# A nanobody against RaiA, residue by residue

The starting design is a nanobody modelled against the strands and adjoining loops of RaiA, a ribosome-associated translation inhibitor from Pseudomonadota. Nothing here was measured: every structure and outcome is a computed prediction.

Target: MKLPLQVSFHGIDRSEALENLIAKEVEGLHKFDADLISCRVAIESEGRHQNQGRECSVRVALNAPGHEFIMNTKNEDAHAAVRAAFDSLARQVKDNAAKRRGN

Starting nanobody: QVQLVESGGGLVQAGGSLRLSCVVSGSDSEILLAGWYRQAPGKQRELVAAININDDTGYVDSVKGRFTISKDNAKKTVYLQMNSLKPEDTADYFCNLILEGPRDKEVWGQGTQVTVSS

Numbering runs sequentially along each chain, not by an antibody scheme. In CDR1, L32 and L33 rest on target Q6, and L33 also reaches target R40. In CDR2, N52 and D56 lie against target P4, with N52 hydrogen-bonding to the backbone of target L5. CDR3 supplies salt bridges from R103 to target E44 and from E106 to target R40, plus a hydrogen bond from D104 to target S8. Framework residues L47 and V60 cover target I37, N63 and P65.

Each mutant carries substitutions in the nanobody and is compared with the working design, the best one so far.

## CDR2 and the CDR3 loop

What happens when D56K, R103F and K105E are made together? The mutant falls far behind in the prediction, and the model cannot place it reliably. D56 lay against target K2 and P4, so a lysine there might be repelled by K2, while phenylalanine cannot keep the salt bridge from R103 to target E44. K105 had no steady contact. The three effects cannot be separated.

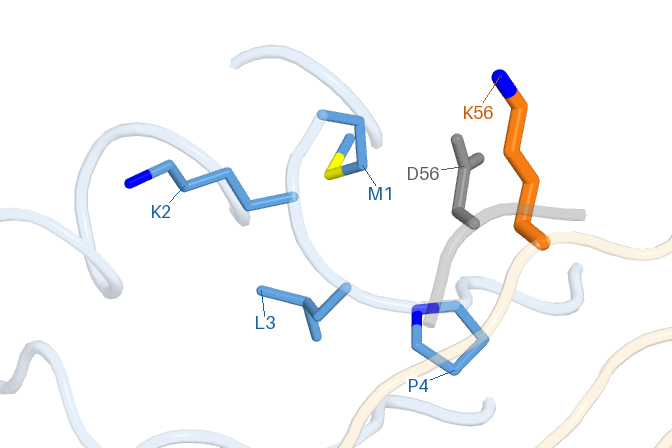
D56K beside target K2, L3 and P4, with the old side chain gray, the new one orange and target residues blue. Dashes in these pictures mark polar contacts in a single prediction; the description keeps to bonds found in a majority of the models.

How does the combination of D56Q, G58H and P102L fare? It is expected to reduce affinity sharply, and no dependable binding mode emerges. Besides removing the charge near target K2, it puts larger side chains where G58 grazed target P4 and I37 and where P102 grazed target H10. Crowding is one possible cause.

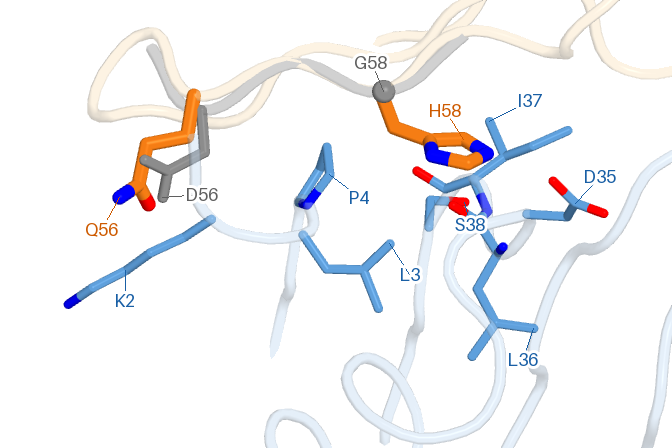
D56Q and G58H laid onto the earlier pose, near target K2, P4 and I37.

What about R103T alone? This too comes out far behind, with its placement uncertain. Threonine is short and uncharged, so it cannot replace the salt bridge to target E44. The starting design may depend on that pairing, and it remains the working design.

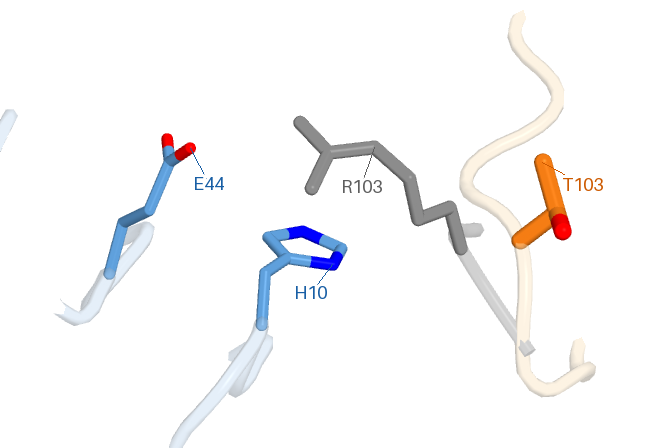
R103T laid onto the earlier pose, with target H10 and E44.

## The strand face and the target's N-terminal stretch

Do L33Y and D56I suit this surface? Together they are expected to enhance affinity. Y33 keeps the leucine's contacts with target Q6 and R40 and extends to target S38, which it both touches and hydrogen-bonds. I56 lies against target L3 and P4, a nonpolar patch that plausibly suits isoleucine better than aspartate. Elsewhere, binder N96 gains a hydrogen bond to target R40, and binder L32 leaves target Q6. Either substitution could be responsible, and both are carried forward.

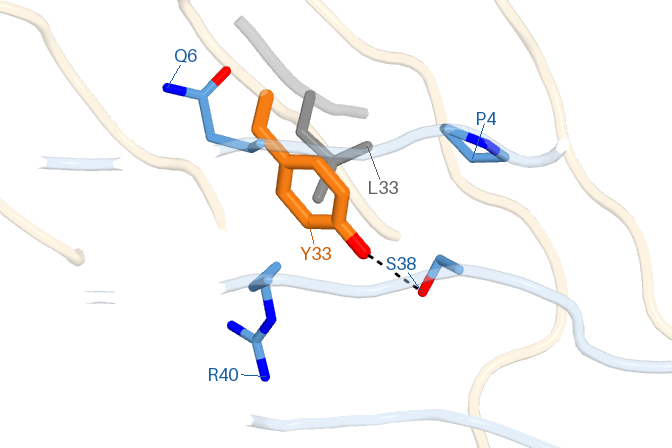
L33Y among target P4, Q6, S38 and R40.

What follows from adding N52D, N96T and R103T? The mutant comes out ahead in the prediction and becomes the working design. D52 keeps the contact with target P4 and the bond to the target L5 backbone, where a carboxylate makes a good acceptor. T96 gives up the bond to target R40, and T103 loses the salt bridge while still touching target H10. Meanwhile, binder L32 returns to target Q6, binder A50 settles on target P4, and framework Y37 hydrogen-bonds to target E68.

No single substitution can take the credit. R103T was very costly by itself in the starting design, so its effect evidently depends on the surrounding sequence.

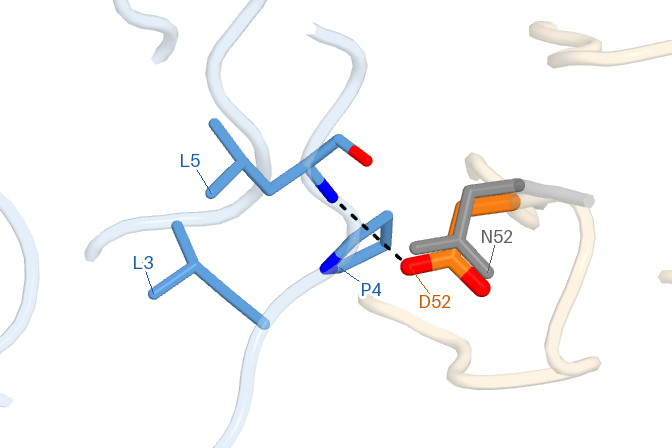
N52D next to target L3, P4 and L5.

## Around target P4, Q6 and I37

How do D52Y and T57H compare with this working design? They land far behind, with no trustworthy model of the complex. D52 was bonded to the target L5 backbone, an arrangement a long aromatic side chain is unlikely to reproduce. T57 only brushed target K2 and P4, and its share in the loss is unknown.

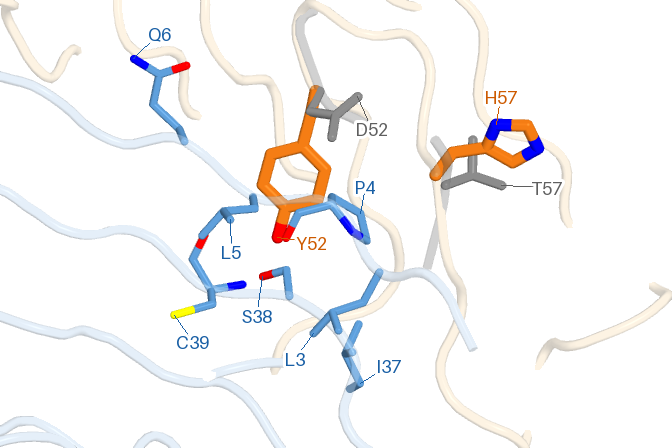
D52Y and T57H laid onto the earlier pose, near target P4, L5 and I37.

What do L32P, G58L and E106R do as a group? A large drop in affinity is expected, and the model finds no settled placement. Proline may distort CDR1 where L32 met target Q6, and leucine adds bulk near target P4 and I37. Arginine replaces the partner of target R40 with a like charge. Any of these could be enough.

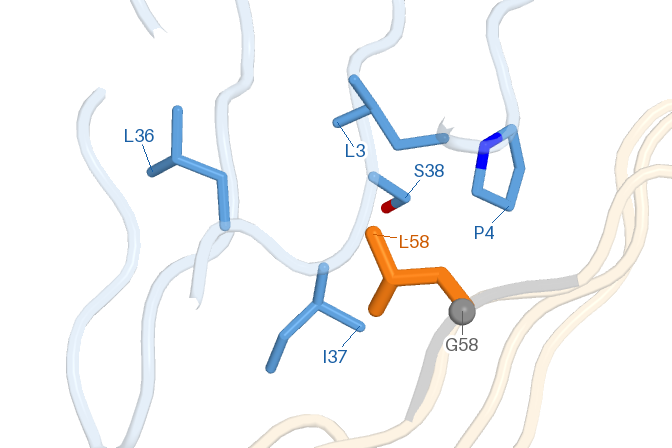
G58L laid onto the earlier pose, near target P4, I37 and S38.

Taken singly, what does G58P do? It comes out far behind in the prediction, again without a reliable pose. G58 made only glancing contact with target P4 and I37, but a residue can matter without touching much. The position may need glycine's small size or its backbone freedom, and proline has neither.

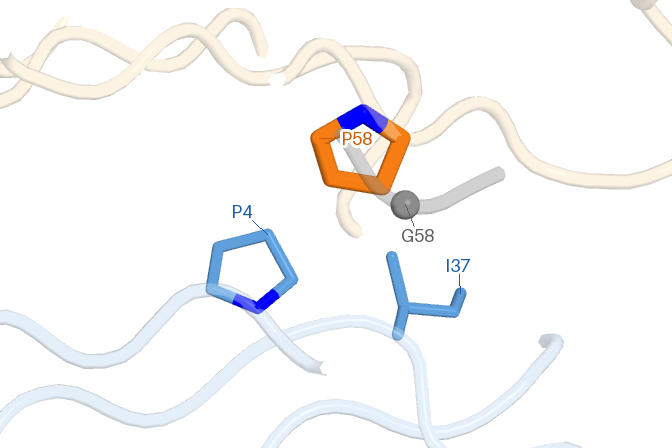
G58P with target P4 and I37.

What is the effect of two asparagines, A50N and T57N? They are expected to reduce affinity greatly, leaving the binding mode unresolved. A50 set its methyl group against the ring of target P4, where a larger, polar amide probably fits poorly. T57 was only at the edge of that contact, though its replacement may also contribute.

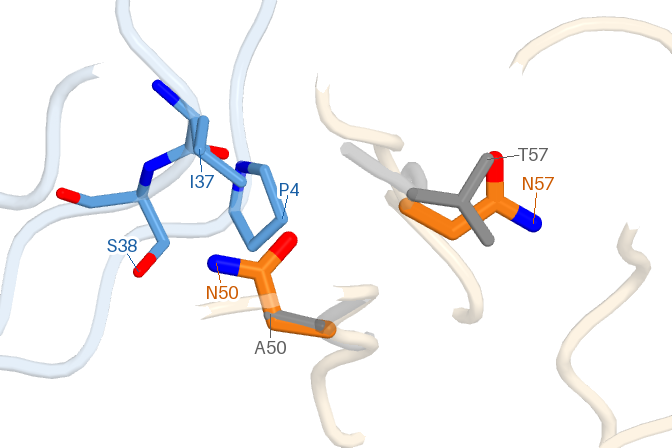
A50N and T57N laid onto the earlier pose, with target P4, I37 and S38.

How does the interface respond to L32I, D52E and T103A? The mutant keeps a pose but comes out behind. I32 still meets target Q6. E52 stays against target P4 but loses the bond to the target L5 backbone, perhaps because it is one carbon longer. A103 scarcely reaches target H10. Binder Y33 also loses its packing against target S38, and binder I98 against target Q6, so these modest changes seem to loosen several contacts at once.

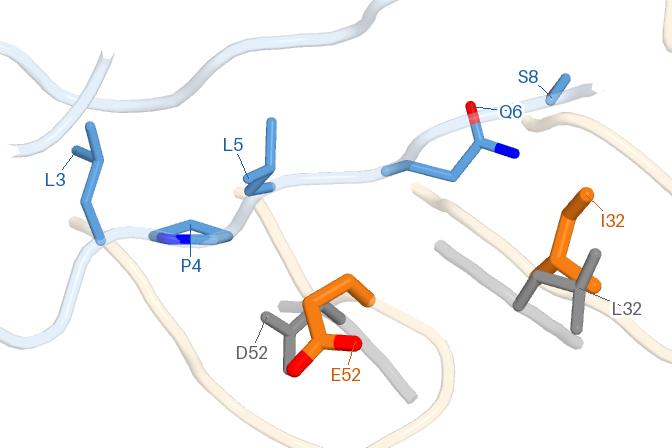
D52E and L32I near target P4, L5, Q6 and S8.

What if CDR1 takes L32Y and Y33F? Predicted affinity falls steeply, and the nanobody can no longer be positioned with confidence. Tyrosine brings a bigger side chain to where L32 met target Q6, while phenylalanine lacks the hydroxyl for the bond to target S38. This pair alone cannot show which matters more.

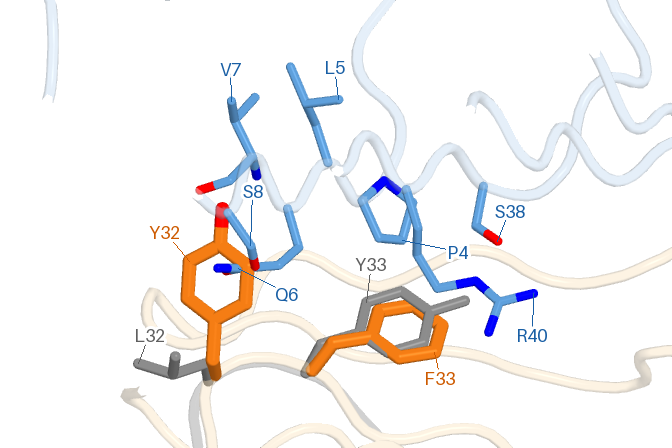
Y33F and L32Y laid onto the earlier pose, near target Q6, S38 and R40.

## Within CDR2

Does I53P, at a position with no steady target contact, make a difference? It is expected to enhance affinity, and it joins the working design. P53 itself only skims target L5 and Q6, but its neighbor D52 now lies against target L5, and binder D104 gains contact with target H10. Proline restricts the backbone, so it may hold CDR2 in a shape that fits the target strand.

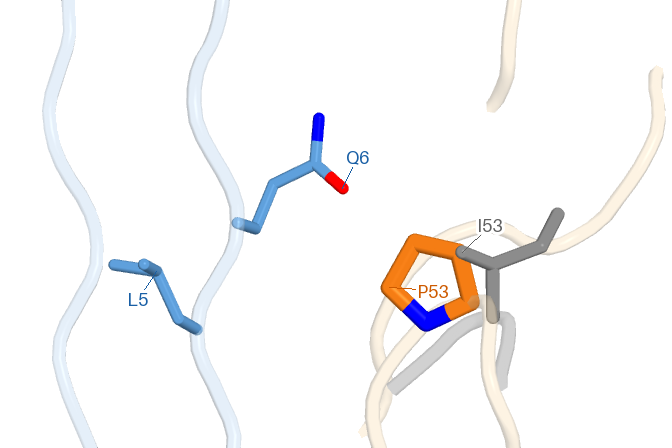
I53P beside target L5 and Q6.

And I51W, two residues away? This mutant retains a pose yet finishes far behind in the prediction. Like the isoleucine, W51 hardly touches target P4. Binder T103 gains contact with target H10, but the newly made contacts of D52 and D104 disappear. These shifts do not fully explain so large a loss; the bulky ring may disturb the nanobody's own packing.

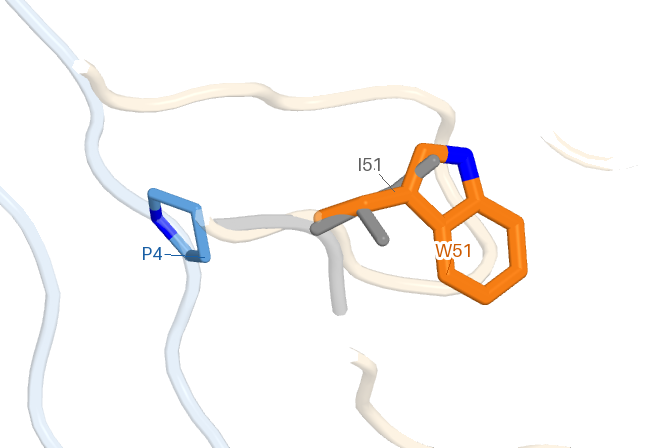
I51W with target P4.

## The three loops against the target's strands

What does Y33F do without a second substitution? It is expected to reduce affinity. F33 still covers target Q6, S38 and R40 and even adds target P4, but the hydrogen bond to S38 is gone. Since only a hydroxyl has been removed, that bond appears to be worth more than the added contact.

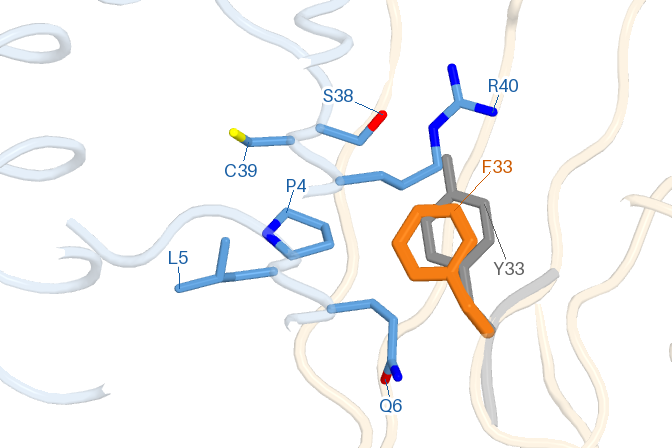
Y33F among target P4, Q6, S38 and R40.

How does Y33W fare when paired with G58T? The pair comes out far behind, with no convincing placement. Tryptophan is larger than tyrosine and has no hydroxyl to offer target S38. Threonine adds a branched side chain near target P4 and I37, so the loss cannot be assigned to tryptophan alone.

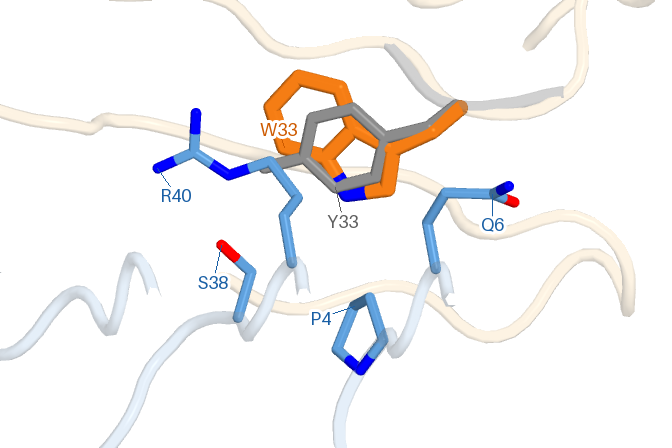
Y33W laid onto the earlier pose, with target P4, Q6, S38 and R40.

What comes of D52N together with G58R? Affinity is expected to fall a long way, and the pose becomes uncertain. D52 touched target P4 and L5 and bonded to the L5 backbone, but asparagine made that same bond in earlier designs. Suspicion therefore falls more on the long arginine replacing G58 beside target P4 and I37.

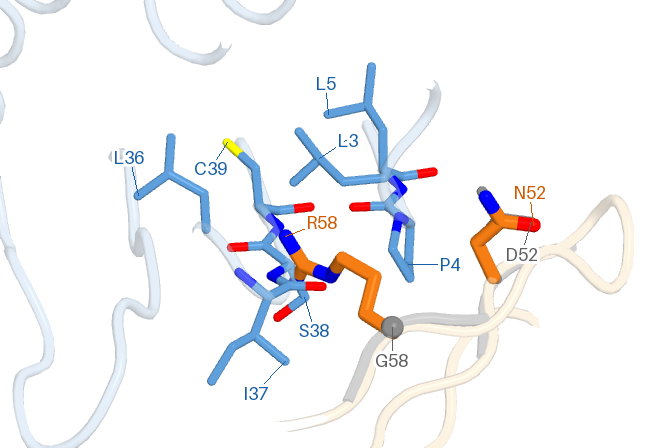
D52N and G58R laid onto the earlier pose, near target P4, L5 and I37.

What does P102H do in CDR3? It puts the mutant far behind in the prediction, without a dependable pose. P102 had only marginal contact with target H10, so contacts do not explain the result. The proline may instead shape the loop that presents D104 and E106.

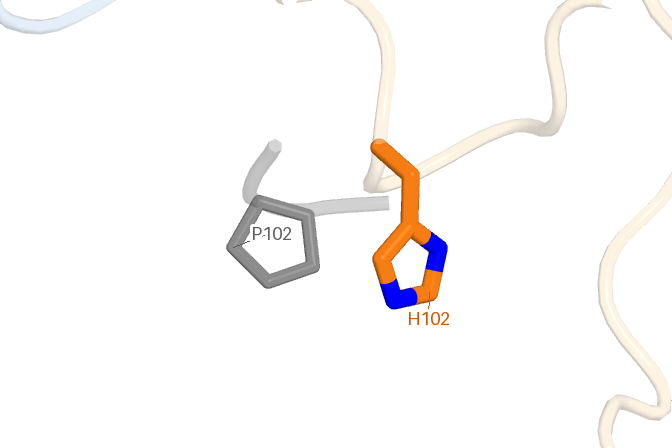
P102H laid onto the earlier pose, with no target residue close enough to be drawn.

## What RaiA asks of a binder

The best design overall carries L33Y, N52D, I53P, D56I, N96T and R103T. It comes out far ahead of the start in the prediction, with a confidently modelled interface.

Final nanobody: QVQLVESGGGLVQAGGSLRLSCVVSGSDSEILYAGWYRQAPGKQRELVAAIDPNDITGYVDSVKGRFTISKDNAKKTVYLQMNSLKPEDTADYFCTLILEGPTDKEVWGQGTQVTVSS

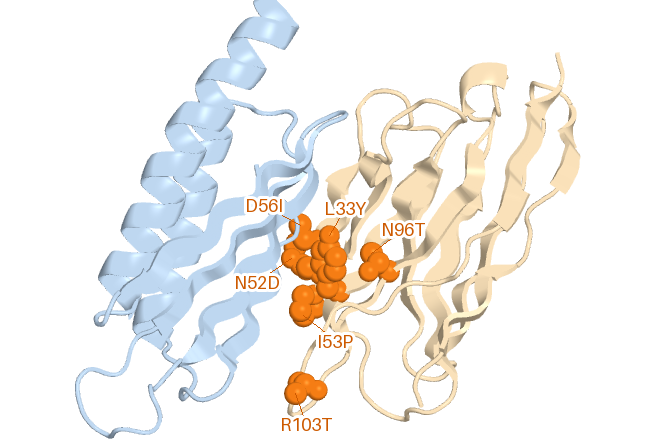
The final complex, with the target pale blue, the binder pale orange and the side chains that differ from the start as orange spheres.

On the target's strand face, the predictions favor tyrosine at binder position 33, covering target Q6 and R40 and hydrogen-bonding to target S38. Binder L32 and I98 add nonpolar contact with target Q6. Polar partners surround them: binder E106 pairs with target R40, Y37 bonds to target R40 and E68, and D104 bonds to target S8.

Along the target's N-terminal stretch, the favored design has a short hydrogen-bond acceptor, D52, at the target L5 backbone, with proline next to it at 53. Nonpolar A50 and I56 lie against target P4. Framework L47 and V60 cover target I37, N63 and P65, while binder D61 remains near the like charge of target D35, an untested pairing.

The predictions argue against losing the hydroxyl at binder position 33, placing tryptophan at 51 or replacing P102. Longer side chains at 52 also fared poorly, though only in combinations. Every mutant that replaced G58 fell far behind, although only proline was tried alone there, so even residues that scarcely meet the target can be worth keeping.